Designing a nanobody against a LysM domain protein

The surface that this nanobody covers is formed from strands, helices and connecting loops, and carries a mixture of nonpolar and charged side chains. It belongs to a LysM peptidoglycan-binding domain-containing protein from Thiohalocapsa marina.

Target sequence: MTDQVPDQGAAQRAAQDSAMIPVPVIYEVLADDTLSRISAKVYGDANAWRRIFEANRDLLDSPDDLSLGMKLVIP

Starting nanobody sequence: QVQLQESGGGLEQPGGSLRLSCATSGVIISDYVTGWYRQAPGKQRELVATFGRGDITNYADFVEGRFTISRDNAKNTVYLQMNGLRPEDTAVYYCHALNLGYDDDDYEQYWGQGTQVTVSS

Every structure and outcome here is a computer prediction, and none is a measurement. Residues are numbered sequentially along each chain, without an antibody numbering scheme. Each candidate makes replacements in the baseline, the best binder so far. The first baseline is the starting nanobody, which has no reliable placement on the target.

Candidate 1 makes Tyr107Asp in CDR3, the third binding loop, where no contacts can yet be assigned. Does it help or harm predicted binding?

Prediction: It harms, and the starting design stays. The candidate also lacks a reliable placement, so there are no contacts to explain the loss.

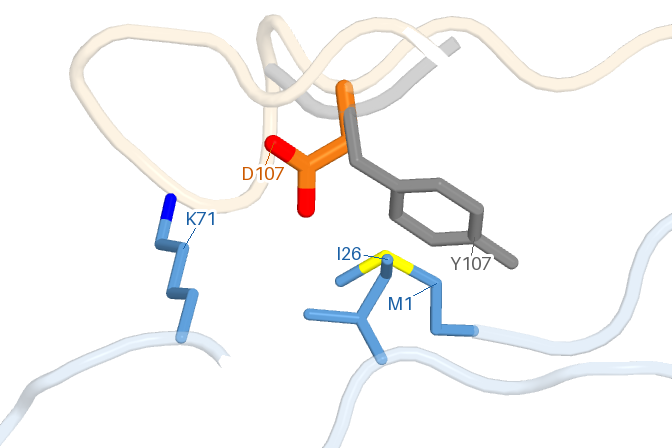
Tyr107Asp is shown near target Met1, Ile26 and Lys71, with the old binder laid onto the new pose, the old side chain gray, the new one orange and target residues blue. In every panel, a dashed line is a polar contact in that particular model; the description keeps to bonds found in a majority of the models.

Candidate 2 makes Arg53Lys in CDR2, again with no established contacts. With only this difference, would modelled binding remain the same?

Prediction: No, it would increase, and this becomes the baseline. The nanobody now has a credible pose, with Lys53 grazing target Gly44. Both side chains are positive, so the smaller end group of lysine may fit more easily, though so light a contact explains little.

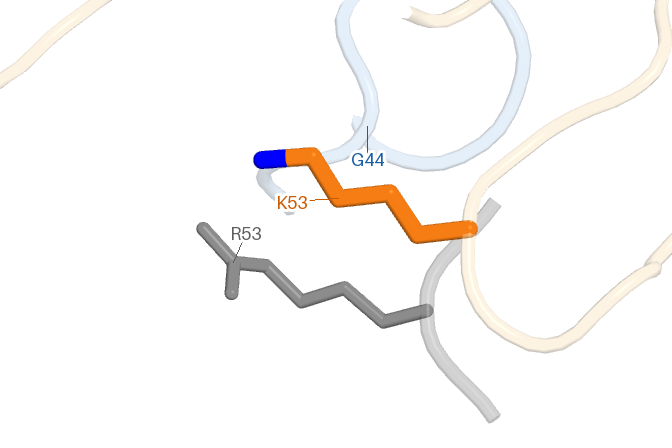
Arg53Lys is shown beside target Gly44.

Candidate 3 makes Tyr110Asp, at a CDR3 position with no lasting target contact. True or false: this strengthens predicted binding?

Prediction: False; binding is essentially unchanged, and the baseline stays. Asp110 finds no steady partner either. The pose shifts and binder Trp111 loses its packing against target Val23, at no evident net cost.

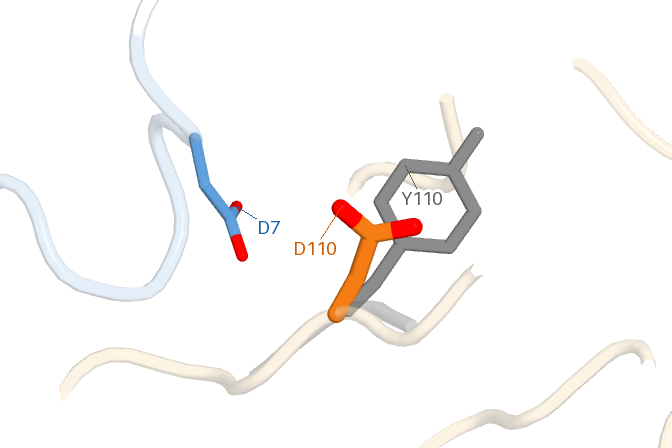
Tyr110Asp is shown near target Asp7, with the old binder laid onto the new pose.

Candidate 4 makes Tyr59Asp/Asp104Leu. Tyr59 in CDR2 brushes target Leu30, and Asp104 in CDR3 has a backbone hydrogen bond to target Arg51. Does the pair help or harm computed binding?

Prediction: It harms, and is dropped. The placement becomes uncertain. Removing a negative charge near the arginine may contribute, but the two replacements cannot be judged separately.

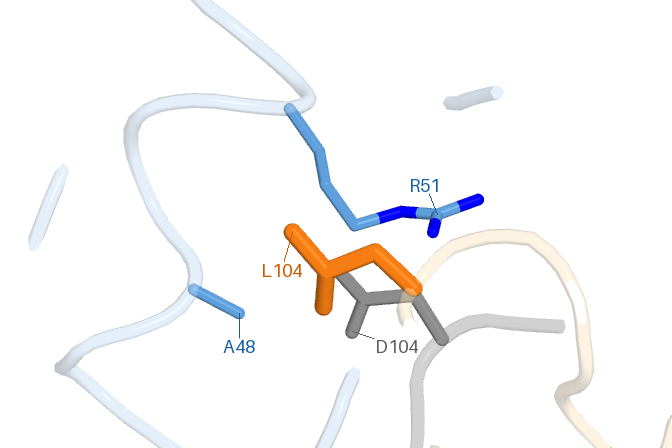
Asp104Leu is shown with target Ala48 and Arg51.

Candidate 5 makes Val33Ser/Leu100Ile/Gln109Ser. Val33 in CDR1 skims target Lys41 through Gly44. In CDR3, Leu100 rests against target Tyr43 and Asp45, and Gln109 grazes target Ala19. Would predicted binding remain the same?

Prediction: No, it would decrease sharply, so the baseline stays. No dependable pose remains. Isoleucine branches nearer the backbone than leucine and may fit poorly against target Tyr43, although either of the other replacements could be responsible.

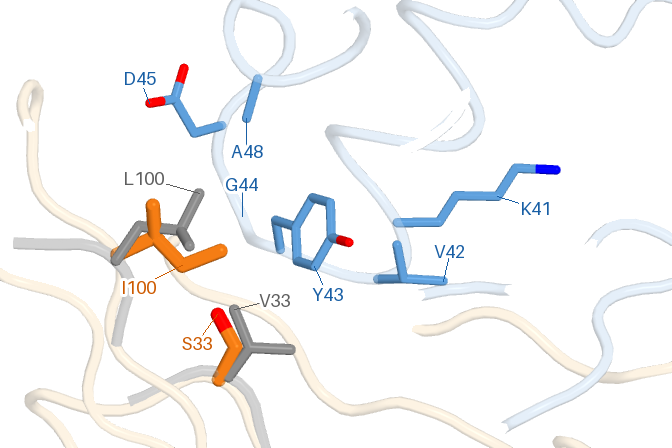
Leu100Ile and Val33Ser are laid onto the earlier pose, beside target Lys41 through Asp45 and Ala48.

Candidate 6 makes Leu98Ala in CDR3, where the leucine lies against target Tyr43. True or false: this strengthens modelled binding?

Prediction: False; binding gets much weaker, and Leu98 stays. The binder can no longer be placed reliably. Alanine is probably too short to cover the aromatic ring, and nothing appears to compensate.

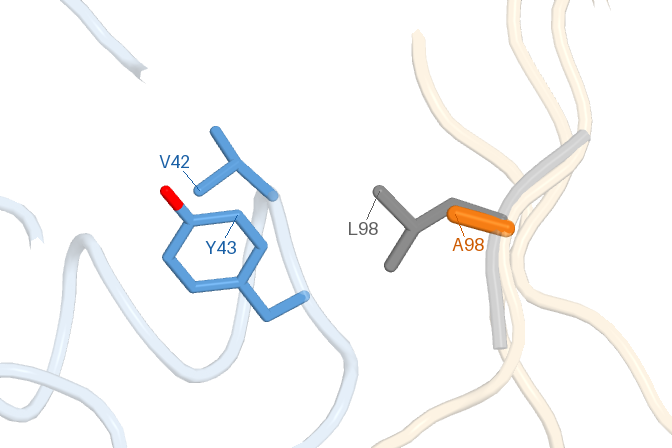
Leu98Ala is laid onto the earlier pose, beside target Val42 and Tyr43.

Candidate 7 makes Leu100Tyr, replacing the leucine that meets target Tyr43 and Asp45. Does it help or harm predicted binding?

Prediction: It harms greatly, and Leu100 stays. The pose becomes unreliable, which suggests that a large, rigid ring with a polar tip does not fit where leucine does.

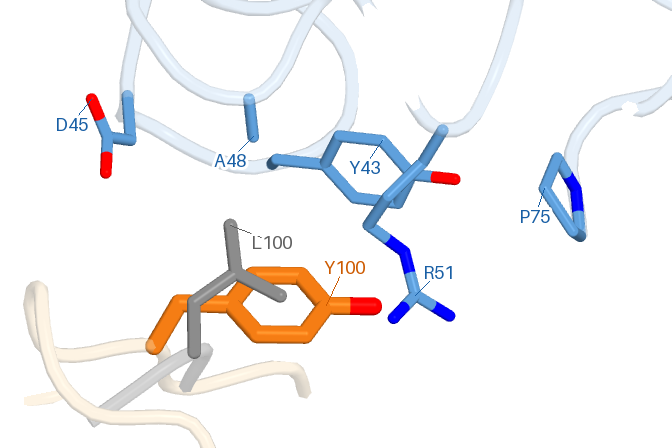
Leu100Tyr is laid onto the earlier pose, among target Tyr43, Asp45, Ala48, Arg51 and Pro75.

Candidate 8 makes Tyr59Arg/Leu98Gly/Tyr110Lys. Tyr59 brushes target Leu30, Leu98 lies against target Tyr43, and Tyr110 has no steady partner. Would computed binding remain the same?

Prediction: Yes, about the same, and the baseline stays. Arg59 still brushes target Leu30, while Gly98 and Lys110 make no lasting contact. The pose shifts and binder Tyr107 settles against target Tyr43. That substitute packing may be why losing Leu98 is tolerated here but not in candidate 6.

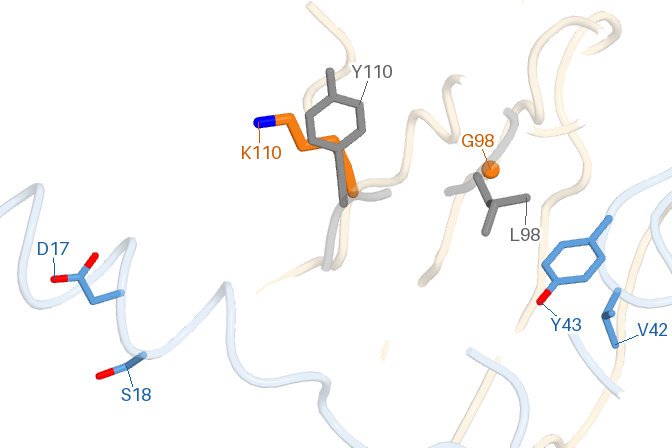
Tyr110Lys and Leu98Gly are shown with target Asp17, Ser18, Val42 and Tyr43.

Candidate 9 makes Lys53Arg/Asn99Gln/Glu108Tyr. Lys53 grazes target Gly44, and the two CDR3 residues have no steady contacts. True or false: this strengthens predicted binding?

Prediction: False; binding gets weaker, and the set is dropped. The placement is again uncertain. This fits the earlier preference for lysine at binder position 53, though the other replacements may contribute.

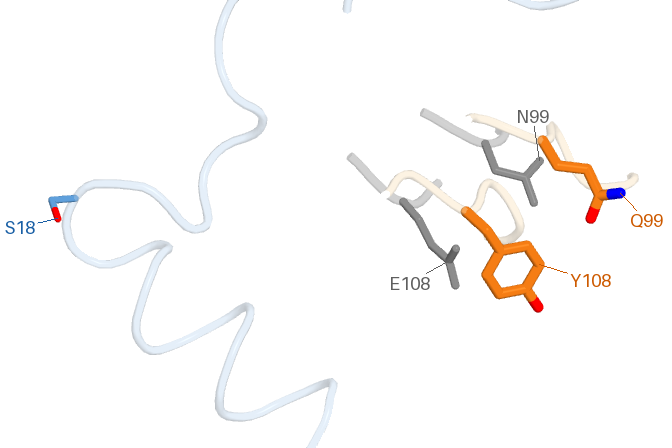
Glu108Tyr and Asn99Gln are shown with target Ser18.

Candidate 10 makes Tyr102Ser, at a CDR3 position with no regular hold on the target. Does it help or harm modelled binding?

Prediction: It helps, and Ser102 joins the baseline. The serine has no steady contact either, and binder Asp104 loses its backbone hydrogen bond to target Arg51. The contacts do not explain the gain.

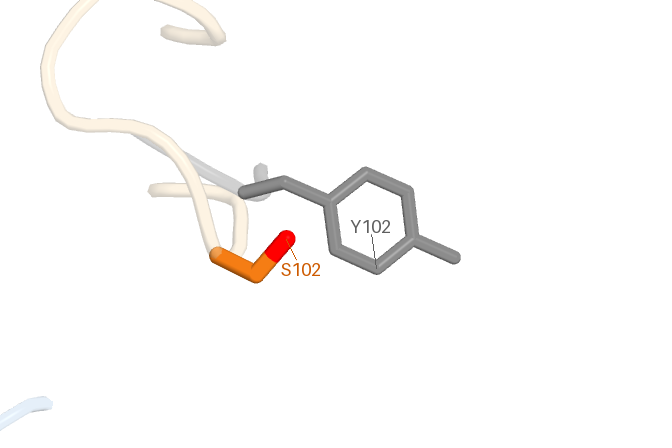
Tyr102Ser is shown with the old binder laid onto the new pose and no target residue close enough to draw.

Candidate 11 makes Leu98Ile/Tyr107Asp. Leu98 rests on target Tyr43, and Tyr107 now lies against target Arg51. Would predicted binding remain the same?

Prediction: No, it would increase greatly, and both replacements enter the baseline. In a shifted pose, Ile98 keeps the contact with target Tyr43, and binder Val33 joins it there. Binder Asp107 and Asp104 both form salt bridges with target Arg51. Charge pairing is a likely source of the gain, though isoleucine may share the credit. Tyr107Asp lowers predicted binding in candidate 1, so its value seems to depend on the rest of the binder positioning it.

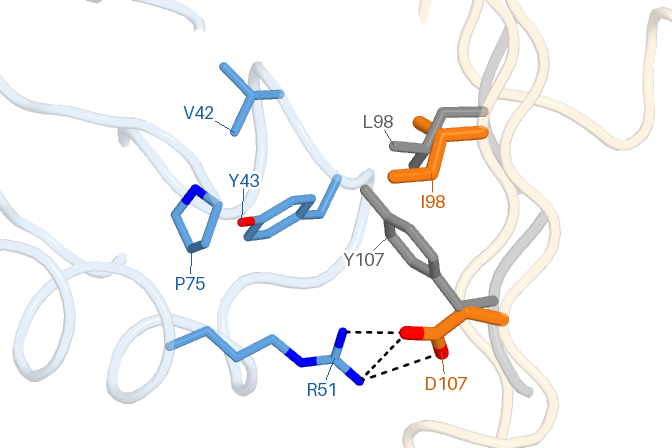
Leu98Ile/Tyr107Asp is shown with target Val42, Tyr43, Arg51 and Pro75.

Candidate 12 makes Asp103Leu in CDR3, where the aspartate only just reaches target Arg51. True or false: this strengthens computed binding?

Prediction: False; binding gets much weaker, and Asp103 stays. No reliable pose remains, which is more than that faint contact explains. The aspartate may support the loop's shape or add useful negative charge near the arginine.

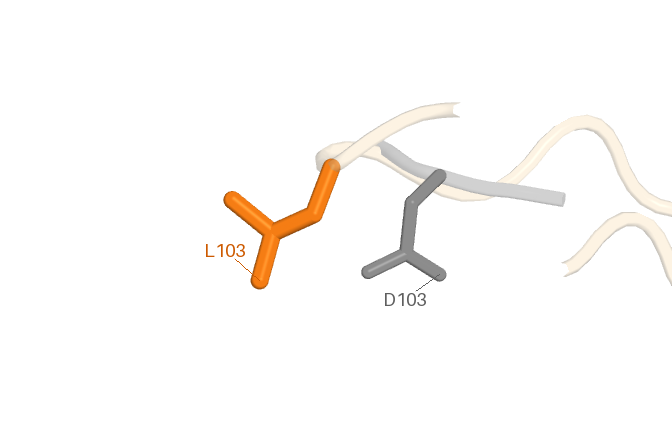
Asp103Leu is shown with no target residue close enough to draw.

Candidate 13 makes Asp31Asn/Val33Asn/Asn99Lys. Val33 sits against target Tyr43, while Asp31 in CDR1 and Asn99 in CDR3 lack steady contacts. Does the set help or harm predicted binding?

Prediction: It helps, and all three enter the baseline. The pose shifts, and Asn33 lies against target Tyr43 and Gly44 while hydrogen bonding to the backbone of target Lys41 and Val42. An amide can make such bonds, whereas valine's side chain cannot. Asn31 and Lys99 have no lasting contacts, so Asn33 is the likeliest contributor, but its effect is not isolated.

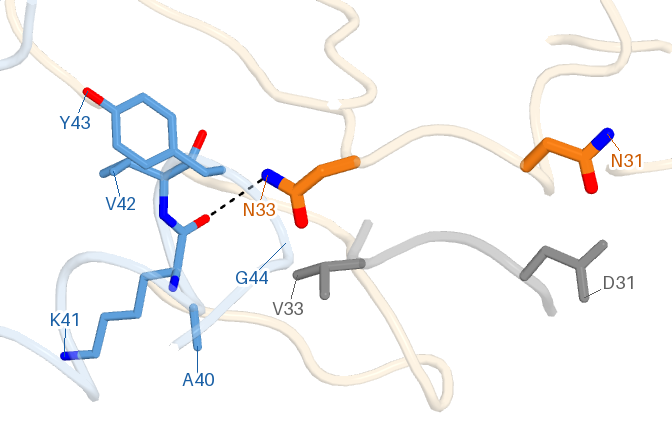
Val33Asn and Asp31Asn are shown with target Ala40 through Gly44.

Candidate 14 makes Asn33Pro, replacing the asparagine that meets target Lys41 through Gly44. With only this difference, would modelled binding remain the same?

Prediction: No, it would decrease steeply, and Asn33 stays. The binder has no trustworthy placement. Proline cannot donate hydrogen bonds and also constrains the backbone, and either property could account for the loss.

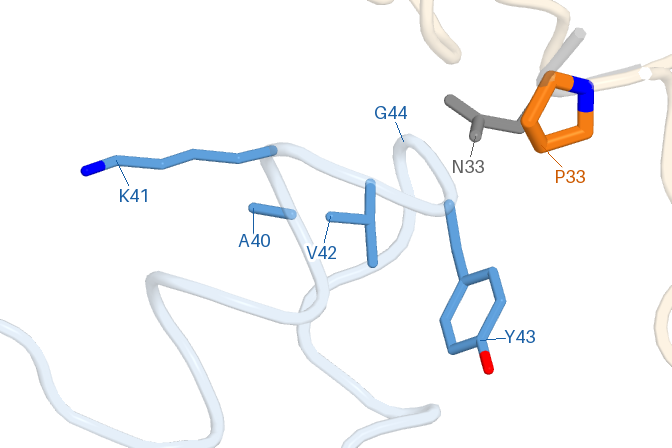
Asn33Pro is shown with target Ala40 through Gly44.

Candidate 15 makes Asp107Tyr, where the aspartate forms a salt bridge with target Arg51. True or false: this strengthens predicted binding?

Prediction: False; binding gets much weaker, and Asp107 stays. Tyrosine lies against the arginine but cannot pair with its charge. The pose shifts, binder Asp104 loses its own salt bridge, and binder Leu47 loses its backbone hydrogen bond with target Ile26. This single replacement suggests that Asp107 helps hold the wider interface in position.

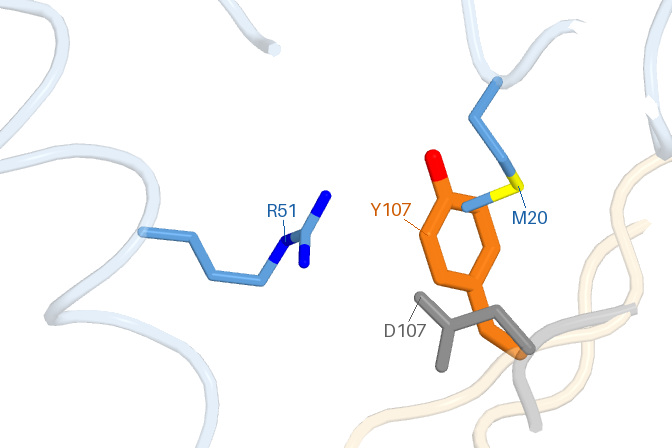
Asp107Tyr is shown near target Met20 and Arg51, with the old binder laid onto the new pose.

Candidate 16 makes Thr50Glu/Leu100Tyr/Asp103Ile. Thr50 in CDR2 hydrogen bonds to the backbone of target Lys41, Leu100 rests against target Tyr43 and Arg51, and Asp103 grazes that arginine. Does the set help or harm computed binding?

Prediction: It harms greatly, and is dropped. The pose is unreliable. This agrees with the earlier losses at binder positions 100 and 103, so Thr50Glu cannot be judged on its own.

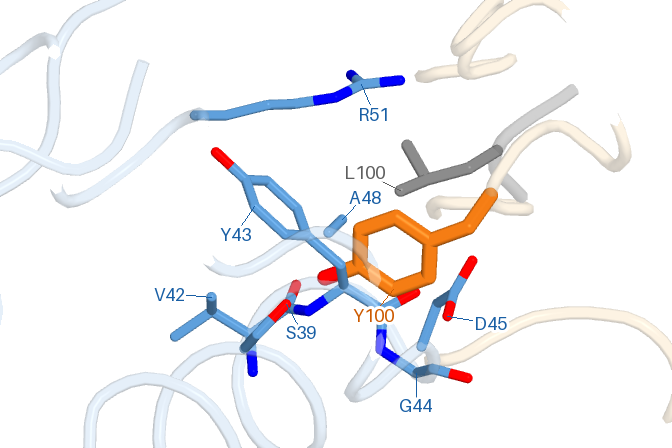
Leu100Tyr is laid onto the earlier pose, among target residues including Tyr43, Asp45 and Arg51.

The best design overall is candidate 13, which carries Asp31Asn/Val33Asn/Arg53Lys/Leu98Ile/Asn99Lys/Tyr102Ser/Tyr107Asp. It has a confidently modelled interface and is predicted to bind far better than the start.

Final sequence: QVQLQESGGGLEQPGGSLRLSCATSGVIISNYNTGWYRQAPGKQRELVATFGKGDITNYADFVEGRFTISRDNAKNTVYLQMNGLRPEDTAVYYCHAIKLGSDDDDDEQYWGQGTQVTVSS

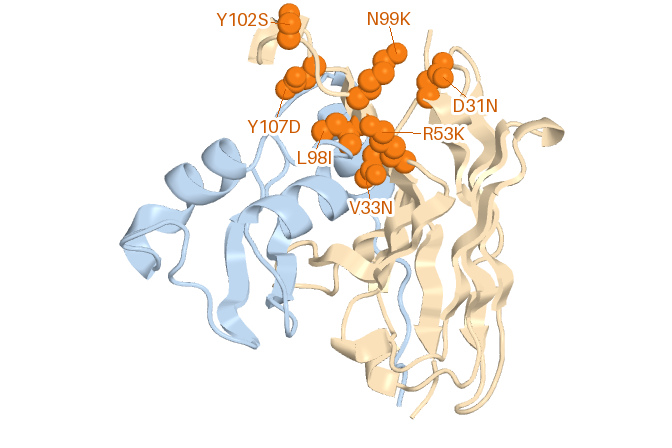
The final complex is shown with the target pale blue, the binder pale orange and the side chains that differ from the start as orange spheres.

The predictions favor a binder that lays its framework along the target's strand. Binder Arg45 and Leu47 make backbone hydrogen bonds with target Ile26, while binder Tyr37, Arg45 and Trp111 together cover target Val23 and Val25. No candidate tests these framework positions.

Around target Tyr43, the predictions favor aliphatic side chains, with isoleucine or leucine at binder position 98 and leucine at 100. Nearby, the polar binder residues Asn33 and Thr50 hydrogen bond to the target's backbone at Lys41. For target Arg51, they favor an acidic CDR3, with Asp104 and Asp107 forming salt bridges and Asp103 close by. Binder Lys53 and Ser102 are also preferred, for less clear reasons.

They disfavor proline at binder position 33, tyrosine at 100, shortening 98 without other packing against target Tyr43, and replacing the CDR3 aspartates with nonpolar or aromatic residues once that loop faces target Arg51.